Student: A tyrosine set in a glutamate-rich loop marks this site on elongation factor P--(R)-beta-lysine ligase from Lentisphaerota.

The target sequence, possibly one domain of the protein, is: MPNASAKAESSSPSFEHLVSVAKVLPVRAKIASLLRAAFEAAHFIEVETPVGILAPAAEEYIEAPRSEGFFLRTSPELQMKRLLAAGMERIYQLGPCFRMGENGRRHRSEFTLLEFYQAGAGYRELLDFTQSFLLSVCRGLHGDSSFSFNGQKISLEKLEIIPVREAFRRFAGRDADQCAEEDSLFERVLVEKVEPSLPKDRPCVLIDYPVRFGAFARPKASDPTLAERWEMYLGGIELANTYGELIDPAVQRERFRRFAETRRKMKLTEYPEPSAFLEAIDRGIPECAGSALGFDRLVMLLSDHTDIAEISFPLDS

The starting minibinder, with 66 residues, is: MTYYEMLIIRLEKQYAELLAEVERKGGDATKDELETLEESKRVIPKLYYADLRYKHNGNFFFPSRH

Here is the predicted structure of the unmutated complex.
Amino acid sequence: MPNASAKAESSSPSFEHLVSVAKVLPVRAKIASLLRAAFEAAHFIEVETPVGILAPAAEEYIEAPRSEGFFLRTSPELQMKRLLAAGMERIYQLGPCFRMGENGRRHRSEFTLLEFYQAGAGYRELLDFTQSFLLSVCRGLHGDSSFSFNGQKISLEKLEIIPVREAFRRFAGRDADQCAEEDSLFERVLVEKVEPSLPKDRPCVLIDYPVRFGAFARPKASDPTLAERWEMYLGGIELANTYGELIDPAVQRERFRRFAETRRKMKLTEYPEPSAFLEAIDRGIPECAGSALGFDRLVMLLSDHTDIAEISFPLDS
Amino acid sequence: MTYYEMLIIRLEKQYAELLAEVERKGGDATKDELETLEESKRVIPKLYYADLRYKHNGNFFFPSRH
Repeated sequence: MPNASAKAESSSPSFEHLVSVAKVLPVRAKIASLLRAAFEAAHFIEVETPVGILAPAAEEYIEAPRSEGFFLRTSPELQMKRLLAAGMERIYQLGPCFRMGENGRRHRSEFTLLEFYQAGAGYRELLDFTQSFLLSVCRGLHGDSSFSFNGQKISLEKLEIIPVREAFRRFAGRDADQCAEEDSLFERVLVEKVEPSLPKDRPCVLIDYPVRFGAFARPKASDPTLAERWEMYLGGIELANTYGELIDPAVQRERFRRFAETRRKMKLTEYPEPSAFLEAIDRGIPECAGSALGFDRLVMLLSDHTDIAEISFPLDS
Repeated sequence: MTYYEMLIIRLEKQYAELLAEVERKGGDATKDELETLEESKRVIPKLYYADLRYKHNGNFFFPSRH
């Protein structure tokens, strides 16, 4: 038990923690290399957009950390969409993102995000691509399309897609649309009943959320009460969130106006208007889909670590 | 204490103070003050969900596009 005890109550915890993390770092590097190879084989171009930005796209209660005259990004979304408007078609970025997090012994506000966009693709095409690159990485790392995590053998070939309406009925005995009409009920049922019941031995995808929980996804053309959104769970861990992107300029301007008004009323940080992004959306962002995947979570899964602290550089002085 | 717990405490305090001021002013309360009360009633419940999700996810980072 020496390393488990050292992590919890050790007399010299940060160097022993670093020694343990150092054993994971080569695996993390291999996963990143395999991921980049899979994206490049699919003709994606790696981009680097600023980490320090003037106008984050934070919602009314998400807080971007400050750095002198700018903020640390919560996502590269606005800048990557400007690249789509400039004519790029398949782009990805693997890099740091920040969100004001809880102050605790085991929580961090800095994380590594994989974000990618494909012009001319729908959200279901990105689902197929996501399964494909996960298979490629797993085969390159383990020599197999299956791996072990938290005592569970997981087969990446056995992807399961469950509409949110069906998931609520099947796992919670509830009508998702009715839950969506009551404050907090949809989210509570999702977290307490649906997510814990999802199969853990395969990628499990919740798809087609009620439109009011679609975040920034476009409404589904065949049923506008639903949004073009999916989330992938792997080993019980939420791994990726994907949209058919909402690109309507009027809707985007109203969204930012509304967020700014809410933040002012609630005395939260007021962000500048994202005028460069709004210019790009006025010029035209092509029909596209985009995805954000938690890279640290992918490392945990493929290296069989159930605590993010086991793969994270210690936060020490 | 989680970030969302800290934010909820702050916003509930702000709400209670504003509600008391609006009640003191009666018909002299401004449109902005009244709209802020309504916005607080909309936003604070959303934070309870965010806090719930953090508590169930433990120390995992949740991927987010915002």

Tutor: The binder has two helices followed by a tail loop. All structures and outcomes here are computed predictions, not measurements, and real binding may differ. Each step edits the parent sequence, meaning the best binder so far, and is compared with it.

Student: Does Tyr54 to Gly leave the target bound more firmly than the parent sequence does?

Tutor: No, about as firmly, by prediction, so the edit is not kept. Neither residue makes steady contact with the target from this spot in the second helix. Contacts lost elsewhere, including binder His56 against target Val191, appear to cost little.

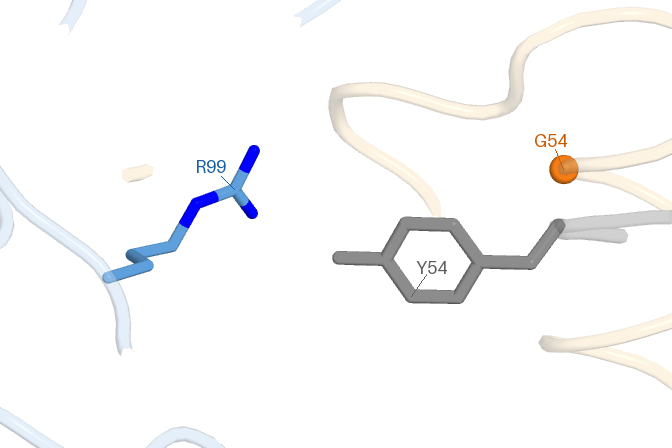
Tyr54 to Gly, with the old side chain in gray, the new residue in orange and target Arg99 in blue. Dashes in these pictures mark polar contacts in a single prediction; some don't hold up in repeat predictions, and the text doesn't count them.

Student: Compared with the parent sequence, does Thr2 to Phe with Arg42 to Tyr improve binding?

Tutor: No, predicted binding declines sharply. In the parent sequence, Thr2 rests against target Glu102, and Arg42, in the second helix, forms a salt bridge with target Glu60. The variant cannot be placed reliably on the target. Losing that charge pair may matter, but the two edits cannot be separated.

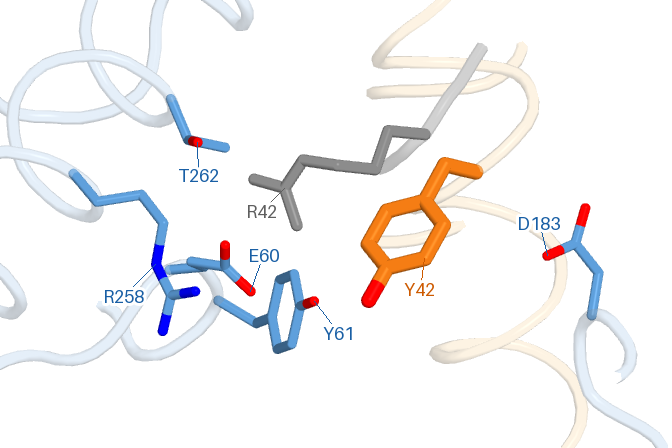
Arg42 to Tyr, with target Glu60, Tyr61, Asp183, Arg258 and Thr262.

Student: What happens to binding with His56 to Arg?

Tutor: It is predicted to go up, and this variant becomes the parent sequence. Histidine, late in the second helix, lies against target Val191. Arginine keeps that contact, hydrogen bonds to the valine's backbone and forms a salt bridge with target Glu195. Its length and positive charge seem suited to this acidic patch.

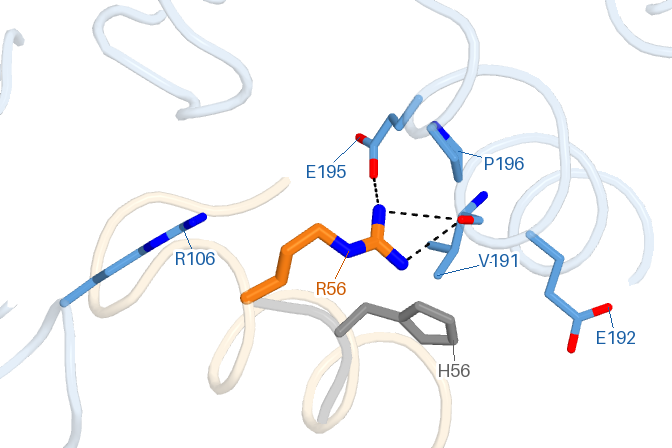
His56 to Arg, with target Val191, Glu192, Glu195 and Pro196.

Student: Should I expect Arg53 to Pro to leave binding intact, or change it?

Tutor: Expect a large change for the worse. Binder Arg53 leans on target Val191 and pairs with target Glu195 and Glu238. With proline, no dependable bound arrangement emerges. Proline removes the charge and lacks the backbone hydrogen that a helix uses, so it may also distort the second helix.

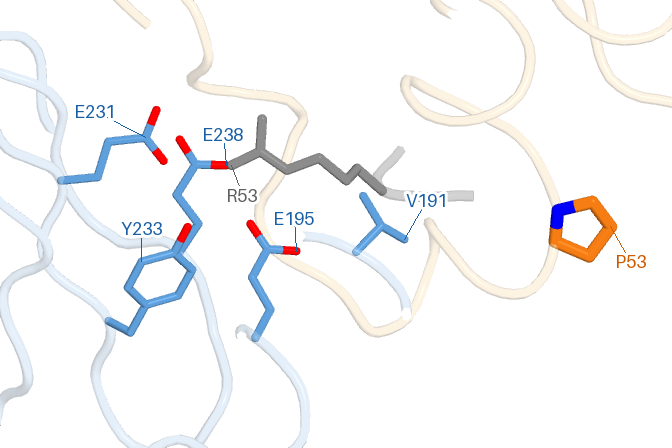
Arg53 to Pro, overlaid on the earlier design's pose, with target Val191, Glu195 and Glu238.

Student: How would you describe the impact of Leu11 to Glu with Arg42 to Phe?

Tutor: Strongly negative in the predictions. Leu11, in the binder's first helix, touches target Met266, while binder Arg42 pairs with target Glu60. The variant's placement is uncertain. Putting a charge beside methionine and removing a salt bridge could each hurt, so neither edit takes the blame alone.

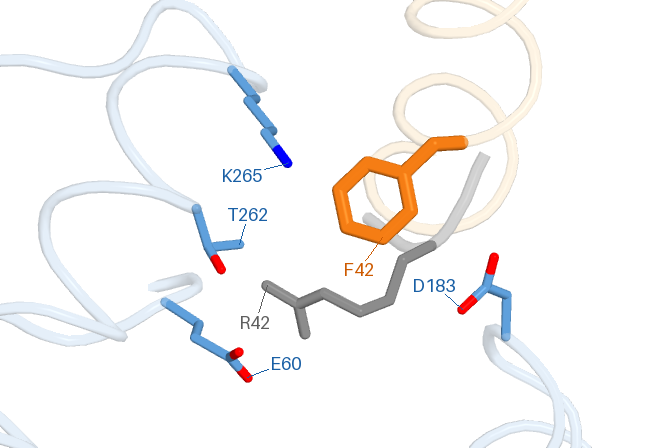
Arg42 to Phe, with target Glu60, Asp183, Thr262 and Lys265.

Student: Is the target held more firmly after Thr36 to Asp and Ser64 to Trp?

Tutor: No, less firmly, as modelled. Position 36, in the second helix, still meets target Lys265. Position 64, in the tail, still touches target Asn241 and keeps its backbone hydrogen bond to target Arg99. Elsewhere, binder Asp32 loses its salt bridge with target Arg264, while binder Arg42 gains a hydrogen bond to target Thr262. These contacts do not clearly explain the decline.

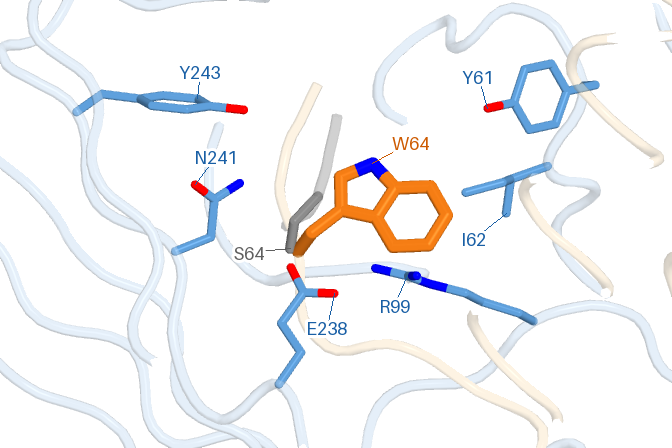
Ser64 to Trp, with target Tyr61, Arg99, Asn241 and Tyr243.

Student: Does the Arg53 to Met version bind better than the parent sequence?

Tutor: No, computed binding declines. Methionine sits against target Val191 and Glu187, but gives up the salt bridges to target Glu195 and Glu238. Since methionine is comfortable in helices, this suggests that the charge itself matters here.

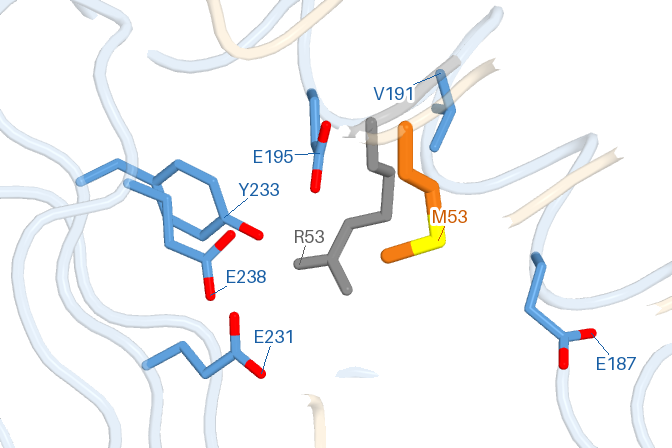
Arg53 to Met, with target Glu187, Val191, Glu195 and Glu238.

Student: What happens with Arg53 to Tyr?

Tutor: Predicted binding goes down. Tyrosine stays against target Val191 and hydrogen bonds to target Glu238, but arginine's salt bridges are gone, as is the one between binder Asp32 and target Arg264. A neutral hydrogen bond seems an incomplete substitute for charge pairing.

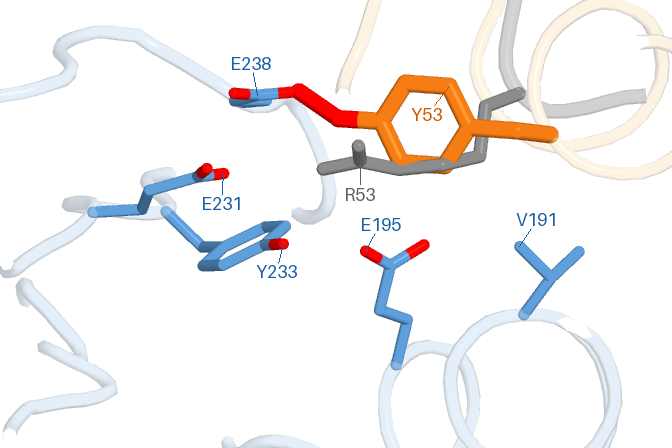
Arg53 to Tyr, with target Val191, Glu195, Tyr233 and Glu238.

Student: Would Tyr3 to Gln leave binding intact, or change it?

Tutor: It is expected to change it for the worse. Tyr3, at the start of the binder's first helix, lies against target Glu63, Met100 and Gly101. Glutamine only grazes the target loop from Arg99 to Glu102. The broad ring probably supplies a surface that a slimmer, flexible side chain cannot.

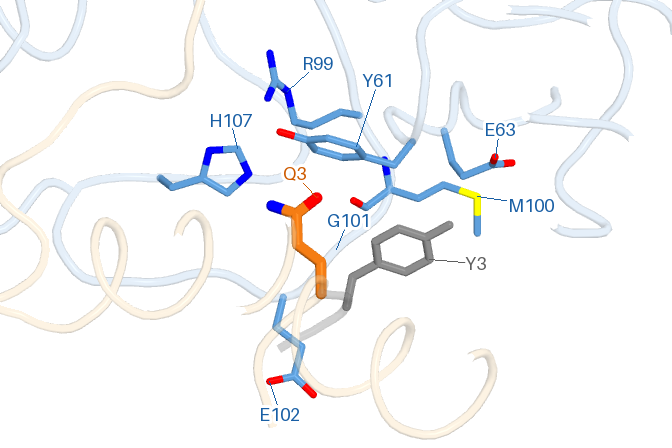
Tyr3 to Gln, with target Glu63, Arg99, Met100, Gly101 and Glu102.

Student: What is the impact of Phe61 to Pro in the binder?

Tutor: Positive, according to the predictions, and it joins Arg56 in the parent sequence. The tail's phenylalanine only brushes target Glu238, whereas proline settles against target Phe111. Binder Phe60 also gains contact with target Phe111 and Asp296, and the backbone of binder Phe62 hydrogen bonds to target Arg99. Proline's restricted backbone may shape the tail so that its neighbours fit better.

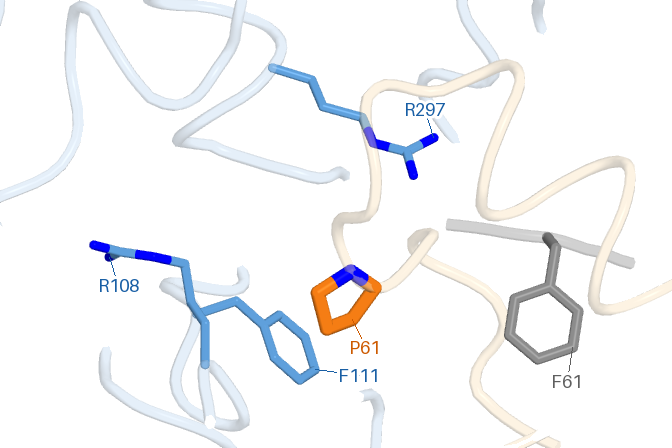
Phe61 to Pro, with the old binder overlaid on the new pose beside target Arg108, Phe111 and Arg297.

Student: Does Asn57 to Lys hold the target more firmly?

Tutor: No, the predicted hold is weaker. Asn57, at the end of the binder's second helix, hydrogen bonds to the backbone of target Glu238 and touches target Arg297. Lysine bonds to the backbone of target Gly236 instead and lies along Ile237 and Glu238, losing the arginine contact. A short, neutral amide may fit better beside that positive charge.

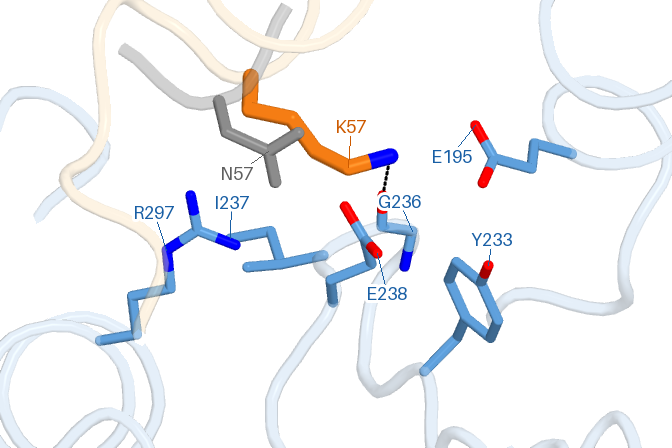
Asn57 to Lys, with target Gly236, Ile237, Glu238 and Arg297.

Student: Against the parent sequence, does Leu47 to Val with Phe60 to Ala improve binding?

Tutor: Yes, modelled binding improves, and both edits are carried forward. Valine, in the second helix, keeps leucine's contact with target Tyr61. In the tail, alanine gives up target Phe111 and Asp296 but retains contact with Ile308 and a backbone hydrogen bond to Arg297.

Elsewhere, binder Arg10 gains a salt bridge with target Glu102, binder Tyr49 hydrogen bonds to target Glu192, and binder Gly58 bonds backbone to backbone with target Ile308. Smaller side chains may let the binder seat better, though the credit belongs to the pair.

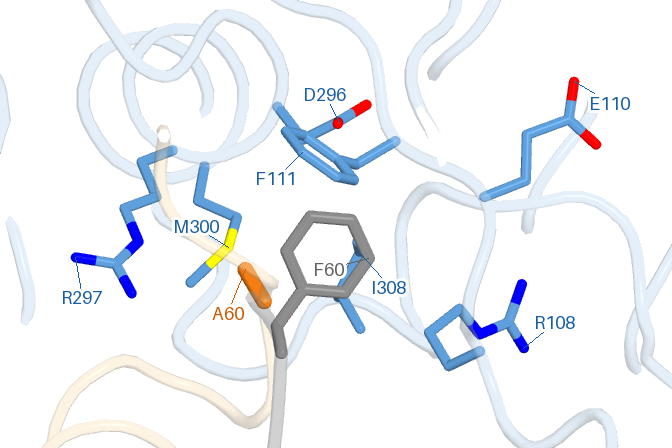
Phe60 to Ala, with target Phe111, Asp296, Arg297 and Ile308.

Student: What happens to binding in the Arg10 to Lys variant?

Tutor: It is predicted to stay about level, so the parent sequence keeps arginine. This first-helix position trades a salt bridge with target Glu102 for a hydrogen bond to the backbone of target Lys267. Binder Met6 and Leu7 gain contact with target Glu102 and Tyr61 respectively, which may help offset the loss.

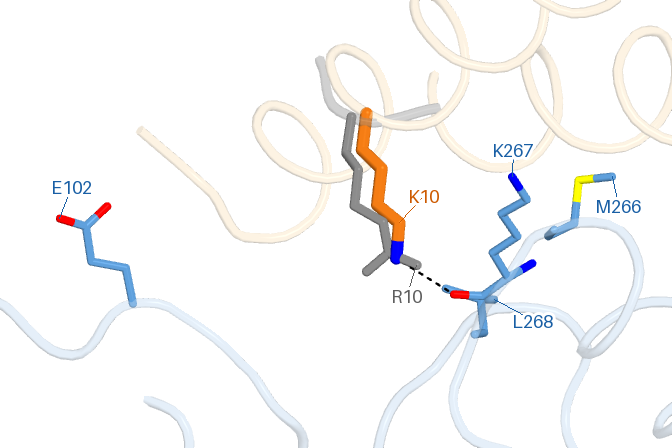
Arg10 to Lys, with target Glu102, Met266, Lys267 and Leu268.

Student: Should I expect Ala50 to Gly to preserve binding, or alter it?

Tutor: Expect it to weaken binding. The alanine's methyl group, on the second helix, rests against target Tyr61, which glycine hardly reaches. The salt bridge from binder Arg10 to target Glu102 also disappears. Glycine probably costs both contact and helix stability.

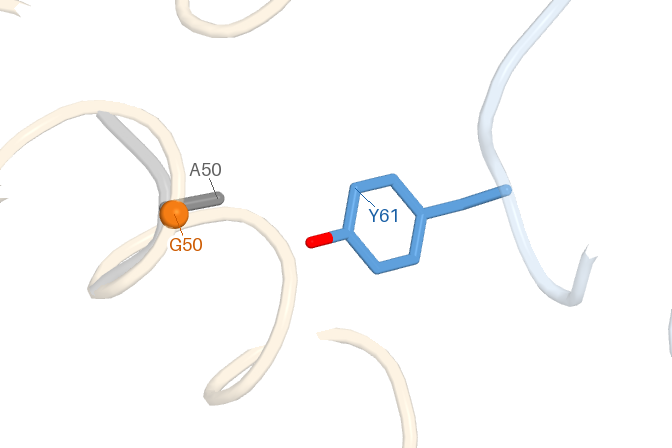
Ala50 to Gly, with target Tyr61.

Student: How would you describe the impact of Ala50 to Ser with Arg53 to Tyr?

Tutor: Strongly negative, as computed. Serine replaces nonpolar contact with a hydrogen bond to target Tyr61. Binder Arg53 by now pairs with target Glu187 and Glu195 and touches Val191, whereas tyrosine merely skims target Glu238 and Arg297. Binder Tyr49 also loses contact with target Glu187 and Val191. Arg53 to Tyr is unfavorable alone in an earlier parent sequence, so it probably contributes, but serine's share is unknown.

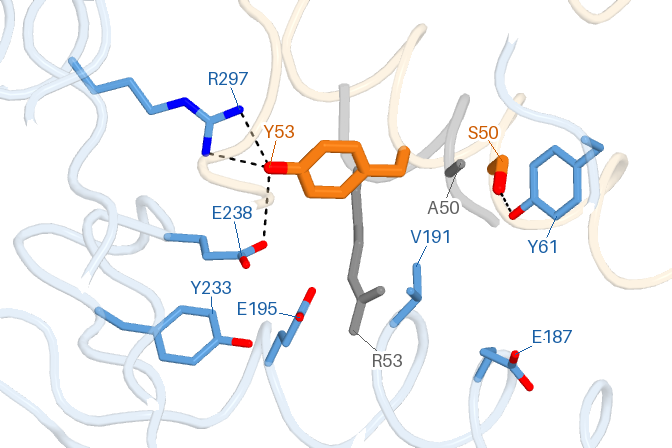
Arg53 to Tyr and Ala50 to Ser, with target Tyr61, Glu187, Val191, Glu195 and Glu238.

Student: Which design comes out best overall?

Tutor: The one combining Leu47 to Val, His56 to Arg, Phe60 to Ala and Phe61 to Pro. It is predicted to bind far better than the start, with a confidently modelled interface.

Its sequence is: MTYYEMLIIRLEKQYAELLAEVERKGGDATKDELETLEESKRVIPKVYYADLRYKRNGNAPFPSRH

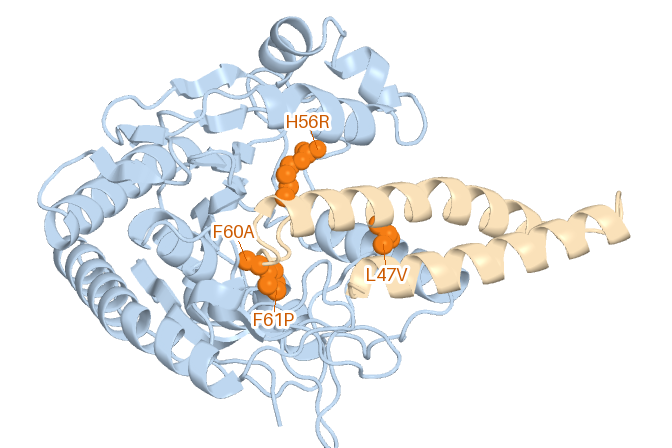
The whole final complex, with the target in pale blue, the binder in pale orange and side chains that differ from the start as orange spheres.

Student: So what does this target want from a binder?

Tutor: The predictions favor arginines at binder positions 53 and 56, facing target Val191 and the glutamates around it. They favor a tyrosine ring at position 3 against target Met100 and Gly101, alanine at 50 against target Tyr61, and asparagine at 57 between target Glu238 and Arg297. In the tail, they prefer proline at 61 beside target Phe111, while alanine at 60 is supported together with valine at 47.

Binder Arg42 opposite target Glu60 and binder Leu11 against target Met266 look worth keeping, though that evidence comes only from paired edits. Binder positions 10 and 54 tolerate the replacements tried.

The predictions argue against uncharged replacements at binder position 53, especially proline, and against glycine at 50, glutamine at 3, lysine at 57, or aspartate at 36 combined with tryptophan at 64.